# Refining an 80-residue minibinder against a phage tail assembly protein

The surface covered here is mostly helical and greasy, with exposed aromatic rings, a few polar side chains among them, and a short strand at one edge. The target is a phage tail assembly protein, and the binder is a small helical protein. Both the structures and the outcomes below are computed by a prediction model; no assay has tested any of them.

Target sequence: MAITAEAPRGGLVEELGGISYTFVLRIKEIERFEDKHRGVFEFWDSFFERSSKPTSTEIKDLLALGLVGGGLKDQEADAIIEDCSPADYLRLYQIAQAVLGIAFMPDAFASEPKKKVTRKSKQGLKSVK

Starting binder sequence: SSPEEILRGILENLELMAEESLLEPAQRAREALRRGDLDELYDAIVEYKRRAKESGNDSPTSKAFVEFAFYIHKQLRAAQ

The two are predicted to dock like this:
Amino acid sequence: MAITAEAPRGGLVEELGGISYTFVLRIKEIERFEDKHRGVFEFWDSFFERSSKPTSTEIKDLLALGLVGGGLKDQEADAIIEDCSPADYLRLYQIAQAVLGIAFMPDAFASEPKKKVTRKSKQGLKSVK
Amino acid sequence: SSPEEILRGILENLELMAEESLLEPAQRAREALRRGDLDELYDAIVEYKRRAKESGNDSPTSKAFVEFAFYIHKQLRAAQ
Repeated sequence: MAITAEAPRGGLVEELGGISYTFVLRIKEIERFEDKHRGVFEFWDSFFERSSKPTSTEIKDLLALGLVGGGLKDQEADAIIEDCSPADYLRLYQIAQAVLGIAFMPDAFASEPKKKVTRKSKQGLKSVK
Repeated sequence: SSPEEILRGILENLELMAEESLLEPAQRAREALRRGDLDELYDAIVEYKRRAKESGNDSPTSKAFVEFAFYIHKQLRAAQ
């Protein structure tokens, strides 16, 4: 029975292999990533640049660390990610980017529904500029 | 990376994820960013979000990218 699919603040709930998992990157997980790979801001930028793109090992380790931050043990997290195939890589890449982006910008989820974004003195229309 | 470069990548992700009804607003957003038309950019992202929700094509990852797009759009508008 599904209790909830709601992610904690700064986390993402996503499916792998038909099962929902919670991904959370706290400072501790980020430090572990940096110890093995590169600075987390350089890694973030690599998603948007033509050179130094994320490697498959970096994507997999980031996701596994996200699962650990979400409550899984190291071996459990590694097993889940190892079970994925090369056909999954674009999706894994996108999930990793989202997990990292949410960790950096947890307030982004509150940025759109705010009604205070009316730019003129006229009454607020629904989600129109 | 600049806010514009980040947003361009986010919009490319939305376009890659777009099912049929989502493709049009995703392409509108990419073109609006290319032209620097921040009003049309906002409207296109809003339409993408609305259609994604209506069609059930709003996975957690897709929703995160939509919210990132709004967040970066605010930064671009504030810099004008």

Two binder helices do most of the work at the start. On helix 1, Ile6 packs against target Phe48, Asn13 hydrogen-bonds to target Gln97, and Met17 rests on target Gln94. On helix 4, Pro60 and Thr61 meet the strand at target Val13 and Glu14, Phe65 covers target Gln94, Gln97 and Ala98, and Phe68 and Tyr71 sit among target Gly101, Ile102, Met105 and Ala108. Each candidate below is built on the running best at that point.

## Candidate 1: alanine for Glu5, proline for Gly9, aspartate for Pro60

Glu5 and Gly9, on helix 1, only graze target Phe48. Pro60, on helix 4, packs on target Val13 and Glu14.

This candidate is a far poorer predicted binder, so the start remains the running best. Ala5 loses its touch, Pro9 packs on Phe48, and Asp60 reaches target Leu12 and Val13, with hydrogen bonds to the strand. The pose also shifts. One likely factor is Pro9, since proline fits poorly inside a helix.

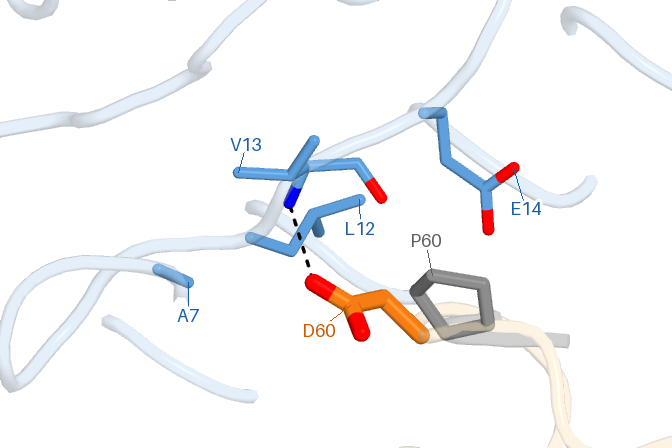
Close-up of aspartate in place of Pro60 near target Leu12, Val13 and Glu14, with the old side chain gray, the new one orange and the target's residues blue. Throughout, dashed lines are the polar contacts of just the one model drawn; the text goes by what most predictions agree on, which may be fewer bonds.

## Candidate 2: tryptophan for Asp39, valine for Phe65, asparagine for Phe68

Asp39, on helix 3, has no steady contact with the target. Phe65 covers target Gln94, Gln97 and Ala98, while Phe68 packs on Gly101, Ile102, Met105 and Ala108.

Together the mutations are expected to hurt badly, and the running best stays put. The model finds no placement it trusts, so there are no new contacts to read. Asparagine is probably a poor match for the greasy surroundings of position 68, though the three changes can't be separated.

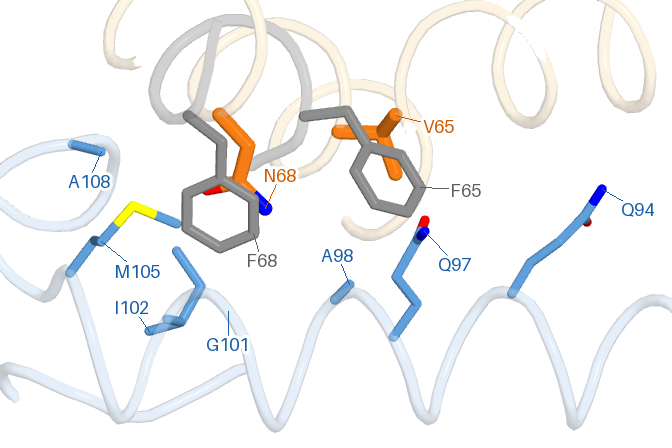
Close-up of asparagine in place of Phe68 and valine in place of Phe65, near target Gln94, Gln97, Ala98 and Met105.

## Candidate 3: tyrosine for Ser1, methionine for Phe70

Ser1 lies in the loop before helix 1 and lightly touches target Asp45, Phe48 and Glu49. Phe70, on helix 4, makes no steady target contact.

The predicted effect is strongly negative, and the running best is unchanged. Again the binder has no reliable predicted position, so the contacts offer no explanation.

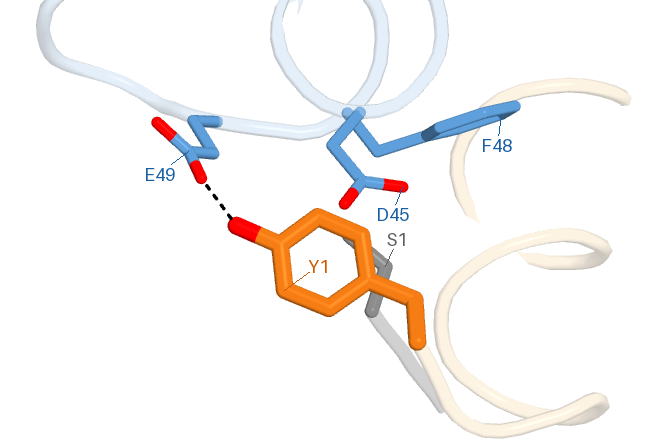
Close-up of tyrosine in place of Ser1, near target Asp45, Phe48 and Glu49.

## Candidate 4: alanine for Ile6, leucine for Phe65

Ile6 packs on target Phe48, and Phe65 on target Gln94, Gln97 and Ala98.

This pair is predicted to be very harmful and is not carried forward. Ala6 still meets Phe48, but Leu65 keeps only Gln97. Leucine lacks the flat ring of phenylalanine, which may be why it covers less here.

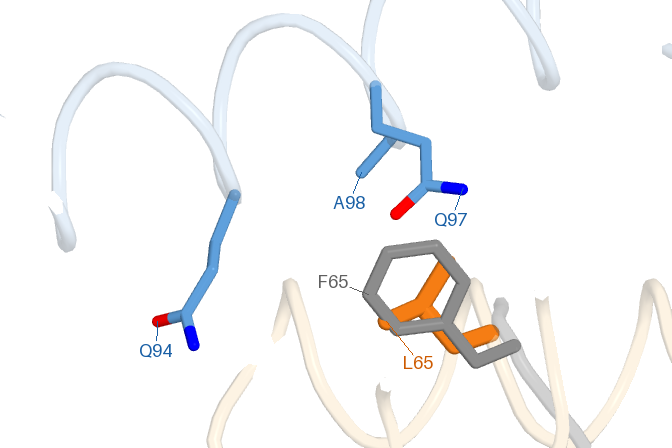
Close-up of leucine in place of Phe65, near target Gln94, Gln97 and Ala98.

## Candidate 5: tyrosine for Ser1, asparagine for Pro60, tyrosine for Phe65

Ser1 brushes target Asp45, Phe48 and Glu49, Pro60 packs on Val13 and Glu14, and Phe65 sits over Gln94, Gln97 and Ala98.

The result is a much poorer predicted binder, and the start is still the running best. No trustworthy pose emerges. Tyr65 does retain an aromatic ring, but with three mutations at once its own effect stays hidden.

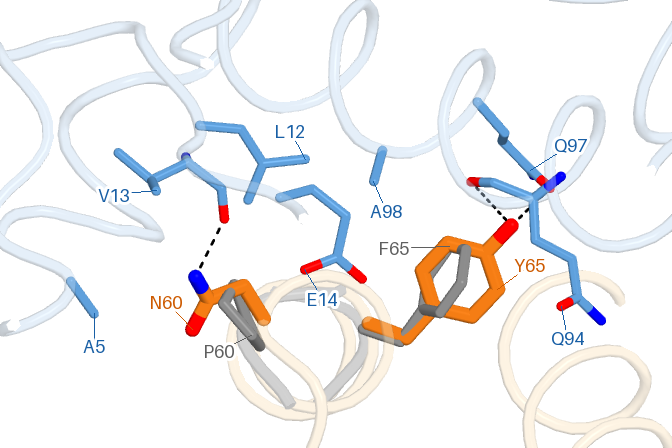
Close-up of tyrosine in place of Phe65 and asparagine in place of Pro60, near target Val13, Glu14, Gln94 and Gln97.

## Candidate 6: methionine for Ile6, serine for Gly9

Both positions face target Phe48 from helix 1. Ile6 packs on it, while Gly9, with no side chain, hardly reaches it.

Here the pair is a better predicted binder and becomes the running best. Met6 and Ser9 both pack on Phe48, and the pose shifts. Ser1 now packs on Phe48 too, and Glu67 gains target Ala110 and Ser111. Phe68 gives up Gly101 and Ile102, and Tyr71 gives up Met105. A likely reason is the fuller cover over Phe48, though neither mutation can be credited alone.

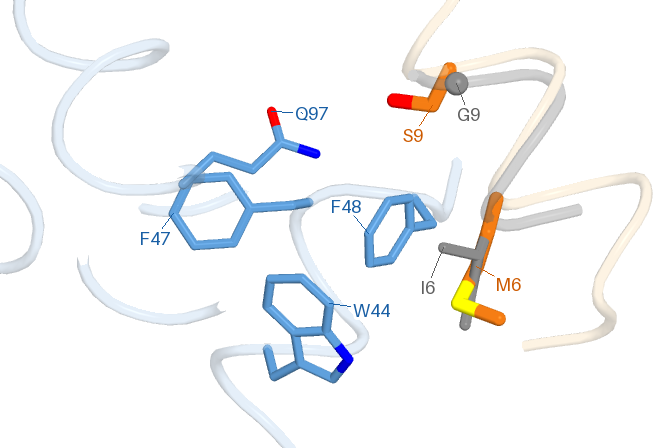
Close-up of serine in place of Gly9 and methionine in place of Ile6, near target Trp44, Phe47, Phe48 and Gln97.

## Candidate 7: isoleucine for Met17, arginine for Tyr71

Met17, on helix 1, packs on target Gln94. Tyr71, on helix 4, now packs on target Ala108.

The two changes are expected to hurt a great deal, so the running best keeps Met17 and Tyr71. Ile17 barely reaches Gln94, and Arg71 moves to Met105. As the pose shifts, Phe68 regains Gly101, but Ser1 loses Phe48, Leu16 loses Leu90 and Pro60 loses Val13. A charged arginine probably gains little from a nonpolar neighbor such as Met105.

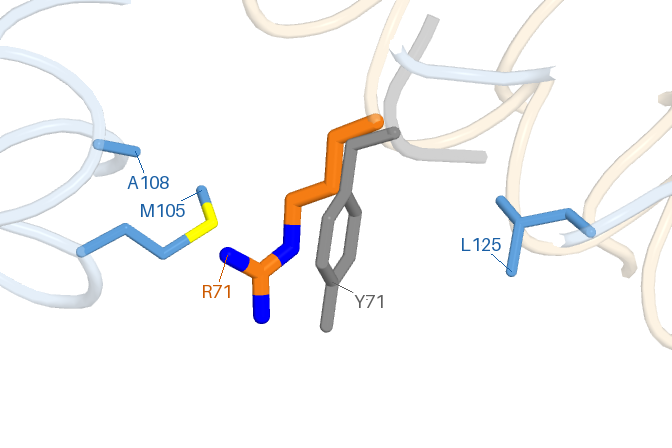
Close-up of arginine in place of Tyr71, near target Met105, Ala108 and Leu125.

## Candidate 8: histidine for Glu67, tyrosine for Phe68

Glu67 packs on target Phe109, Ala110 and Ser111. Phe68 packs on Trp44, Met105, Ala108 and Phe109, and its backbone hydrogen-bonds with that of Ala108.

Large predicted harm follows, and the mutations are dropped. Yet His67 gains a hydrogen bond to the backbone of Phe109, and Tyr68 keeps its old packing while adding Phe48. The backbone bond to Ala108 is gone and the pose moves, but the contacts don't really explain so large a drop.

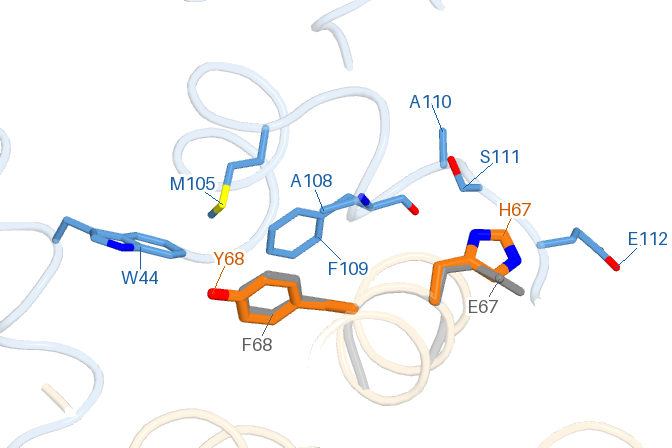
Close-up of tyrosine in place of Phe68 and histidine in place of Glu67, with the old binder laid onto the new pose, near target Trp44, Met105, Ala108 and Phe109.

## Candidate 9: tyrosine for Met6, methionine for Phe68

Met6 packs on target Phe48. Phe68 fills the space among Trp44, Met105, Ala108 and Phe109.

This is a far poorer predicted binder, and the running best holds. Tyr6 stays on Phe48 and adds a hydrogen bond to Asp45, but Met68 keeps only Met105. Asn13 turns to Gln94 and Tyr71 regains Met105, while Ser1 leaves Phe48 and Glu67 leaves Ala110 and Ser111. The thinner packing around position 68 may contribute.

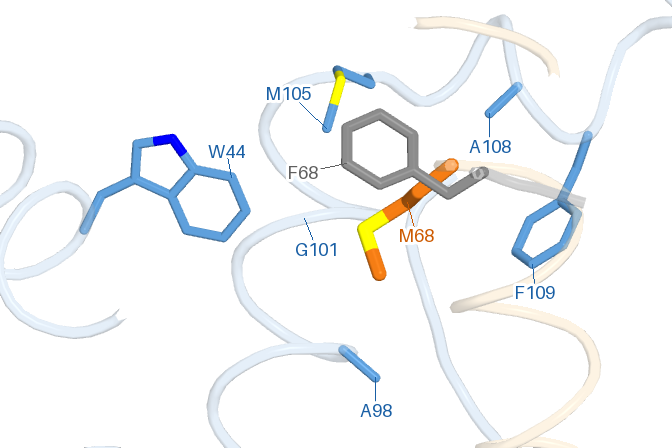
Close-up of methionine in place of Phe68, near target Trp44, Met105, Ala108 and Phe109.

## Candidate 10: proline for Ser1, leucine for Pro60, serine for Glu67

Ser1 packs on target Phe48, Pro60 on Val13 and Glu14, and Glu67 on Phe109, Ala110 and Ser111.

The predicted effect is heavily negative, leaving the running best as it was. The model can't place this binder dependably, so the cause remains open.

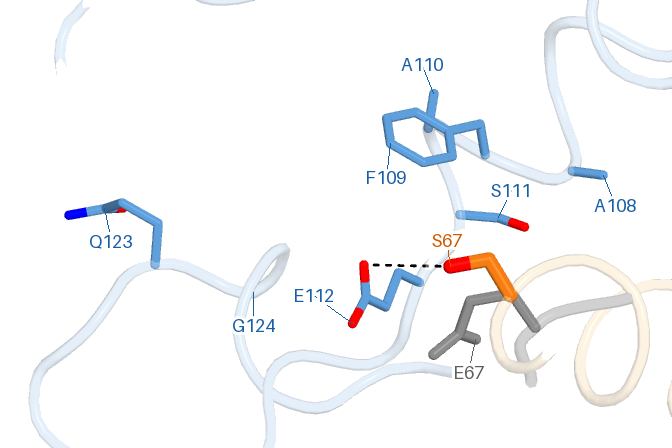
Close-up of serine in place of Glu67, near target Phe109, Ala110, Ser111 and Glu112.

## Candidate 11: glycine for Ser9, glutamate for Leu22, glutamate for Lys63

Ser9 packs on target Phe48. Leu22, on helix 2, and Lys63, on helix 4, have no steady target contact.

Taken together, these mutations are predicted to be roughly neutral, and the running best is retained. Gly9 barely meets Phe48, and the two glutamates touch nothing. In the shifted pose, Met6 gains Trp44 and Phe68 gains Ala98 and Gly101, while Ser1 loses Phe48, Leu16 loses Leu90 and Glu67 loses Ala110. Gains and losses may roughly cancel.

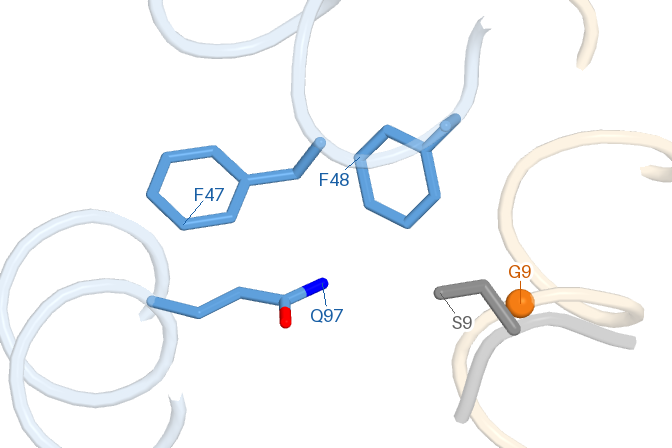
Close-up of glycine in place of Ser9, near target Phe47, Phe48 and Gln97.

## Candidate 12: alanine for Pro60, aspartate for Glu67, valine for Phe70

Pro60 packs on target Val13 and Glu14, and Glu67 on Phe109, Ala110 and Ser111. Phe70 makes no steady contact.

The trio is predicted to be severely harmful and goes no further. Ala60 only skims the strand, and neighboring Thr61 loses its packing on Glu14. Asp67 keeps Phe109 and hydrogen-bonds to the backbone of Ser111, while Val70 touches nothing. Alanine's small side chain probably leaves the strand less well covered.

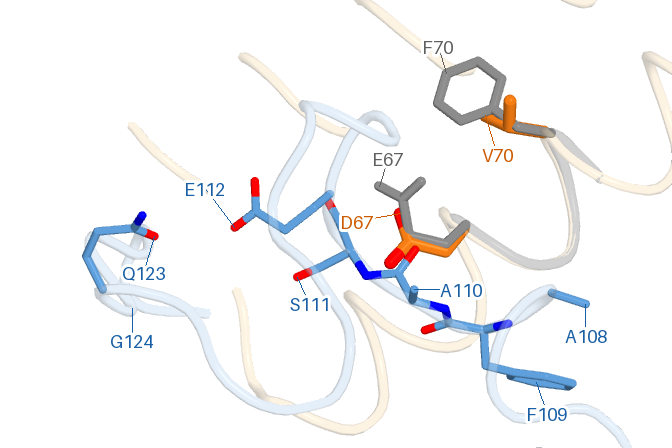
Close-up of aspartate in place of Glu67 and valine in place of Phe70, near target Phe109, Ala110 and Ser111.

## Candidate 13: glutamate for Pro60, leucine for Phe68

Pro60 packs on target Val13 and Glu14; Phe68 packs on Trp44, Met105, Ala108 and Phe109.

Here too the candidate is a much poorer predicted binder, and the running best stands. Glu60 keeps only Val13 and Leu68 only Met105. Tyr71 gains Met105, but Glu67 loses Ser111. A negative side chain beside the target's own Glu14 is likely unfavorable.

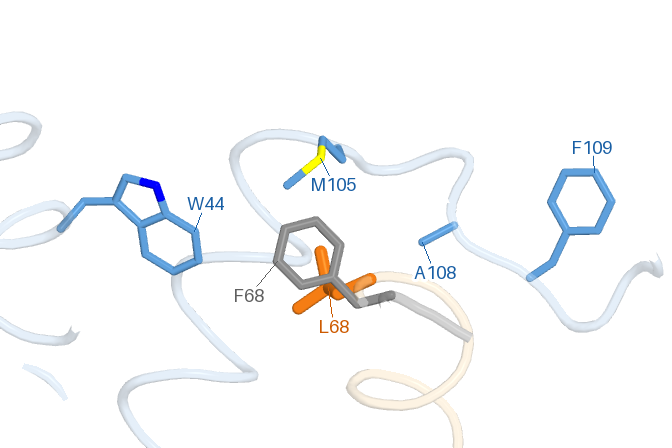
Close-up of leucine in place of Phe68, near target Trp44, Met105, Ala108 and Phe109.

## Candidate 14: phenylalanine for Tyr42, arginine for Glu67

Tyr42, on helix 3, has no steady target contact. Glu67 packs on target Phe109, Ala110 and Ser111.

The change is expected to hurt strongly, and Glu67 stays in the running best. Arg67 forms a salt bridge with target Glu112 and keeps Phe109, but loses Ala110 and Ser111, and Phe68 loses Ala108. Opposite charges do attract, so the contacts alone don't account for the size of the fall.

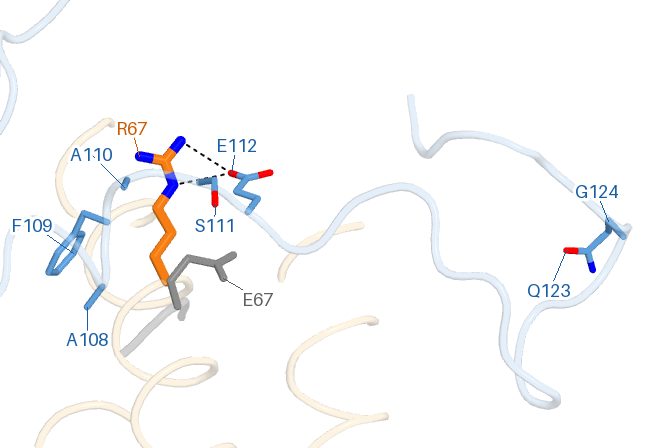
Close-up of arginine in place of Glu67, near target Phe109, Ala110, Ser111 and Glu112.

## Candidate 15: glutamine for Asn13, histidine for Phe65, methionine for Phe68

Asn13 hydrogen-bonds to target Gln97. Phe65 covers Gln94, Gln97 and Ala98, and Phe68 packs on Trp44, Met105, Ala108 and Phe109.

This combination is a better predicted binder and becomes the new running best. Gln13 packs on Tyr93 and Gln94 and hydrogen-bonds to Gln94. His65 keeps the old packing and adds a hydrogen bond to Gln97. Met68 packs on Gly101, Met105 and Phe109. Met6 gains Trp44 and Met105, and Ser9 gains a hydrogen bond to Gln97, while Glu67 loses Ala110 and Ser111. Histidine plausibly suits position 65 because it is both aromatic and polar, but the gain belongs to the set.

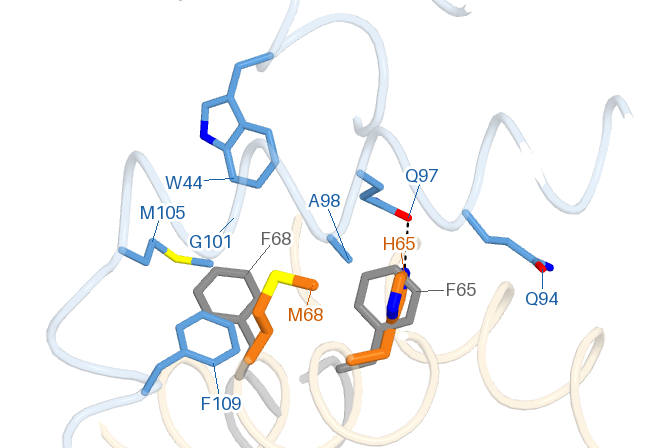
Close-up of methionine in place of Phe68 and histidine in place of Phe65, near target Gln94, Gln97, Gly101, Met105 and Phe109.

## Candidate 16: methionine for Ser9, phenylalanine for Ile72

Ser9 packs on target Phe48 and hydrogen-bonds to Gln97 and to the backbone of Phe47. Ile72, on helix 4, packs on Met105.

The pair makes a poorer predicted binder, and the running best is kept. Met9 holds Phe48 but has neither hydrogen bond, and Phe72 moves to Phe48. Met68 gains Gln97, while Ser1 loses Phe48 and Met6 loses Trp44 and Met105. The likely cost is polar: methionine's side chain can't replace serine's hydrogen bonds.

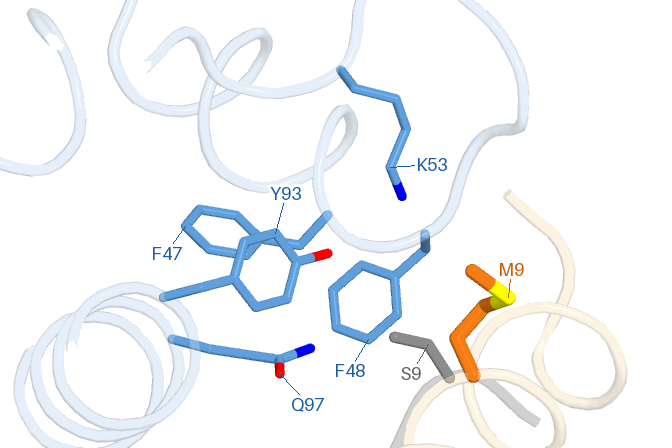
Close-up of methionine in place of Ser9, near target Phe47, Phe48 and Gln97.

## The final design

The best design overall is the one from candidate 15. It carries Met6, Ser9, Gln13, His65 and Met68, and is a far better predicted binder than the start, with a confidently modelled interface.

Final binder sequence: SSPEEMLRSILEQLELMAEESLLEPAQRAREALRRGDLDELYDAIVEYKRRAKESGNDSPTSKAHVEMAFYIHKQLRAAQ

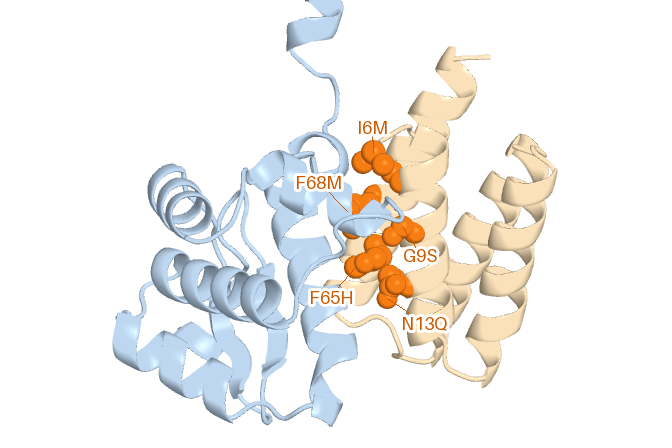
The whole final complex, with the target pale blue, the binder pale orange, and the side chains that differ from the start shown as orange spheres.

## What this target wants from a binder

Around target Phe48, the predictions favor a flexible, greasy side chain at position 6 and a small polar one at position 9. Methionine and serine arrived there together, and reverting Ser9 to glycine alongside two other mutations was about neutral, so serine's own share is uncertain.

Along target Gln94 and Gln97, they favor side chains that can both pack and hydrogen-bond, as Gln13 and His65 do. Valine, leucine and tyrosine at position 65 all appeared in losing combinations.

The greasy patch around target Met105 and Phe109 favors a large nonpolar side chain at position 68, but the choice depends on context: methionine sits in both a losing candidate and the final design. Tyr71 is best left alone on present evidence, as its replacement by arginine came in a losing pair.

At the strand, the predictions favor keeping Pro60 beside Thr61; every replacement tried at position 60, charged or not, came in a losing combination. The same holds for Glu67 near target Phe109, even where the replacement gained a hydrogen bond or salt bridge. What to avoid, then, is proline within helix 1, added negative charge beside target Glu14, and trading established packing for a single new polar contact.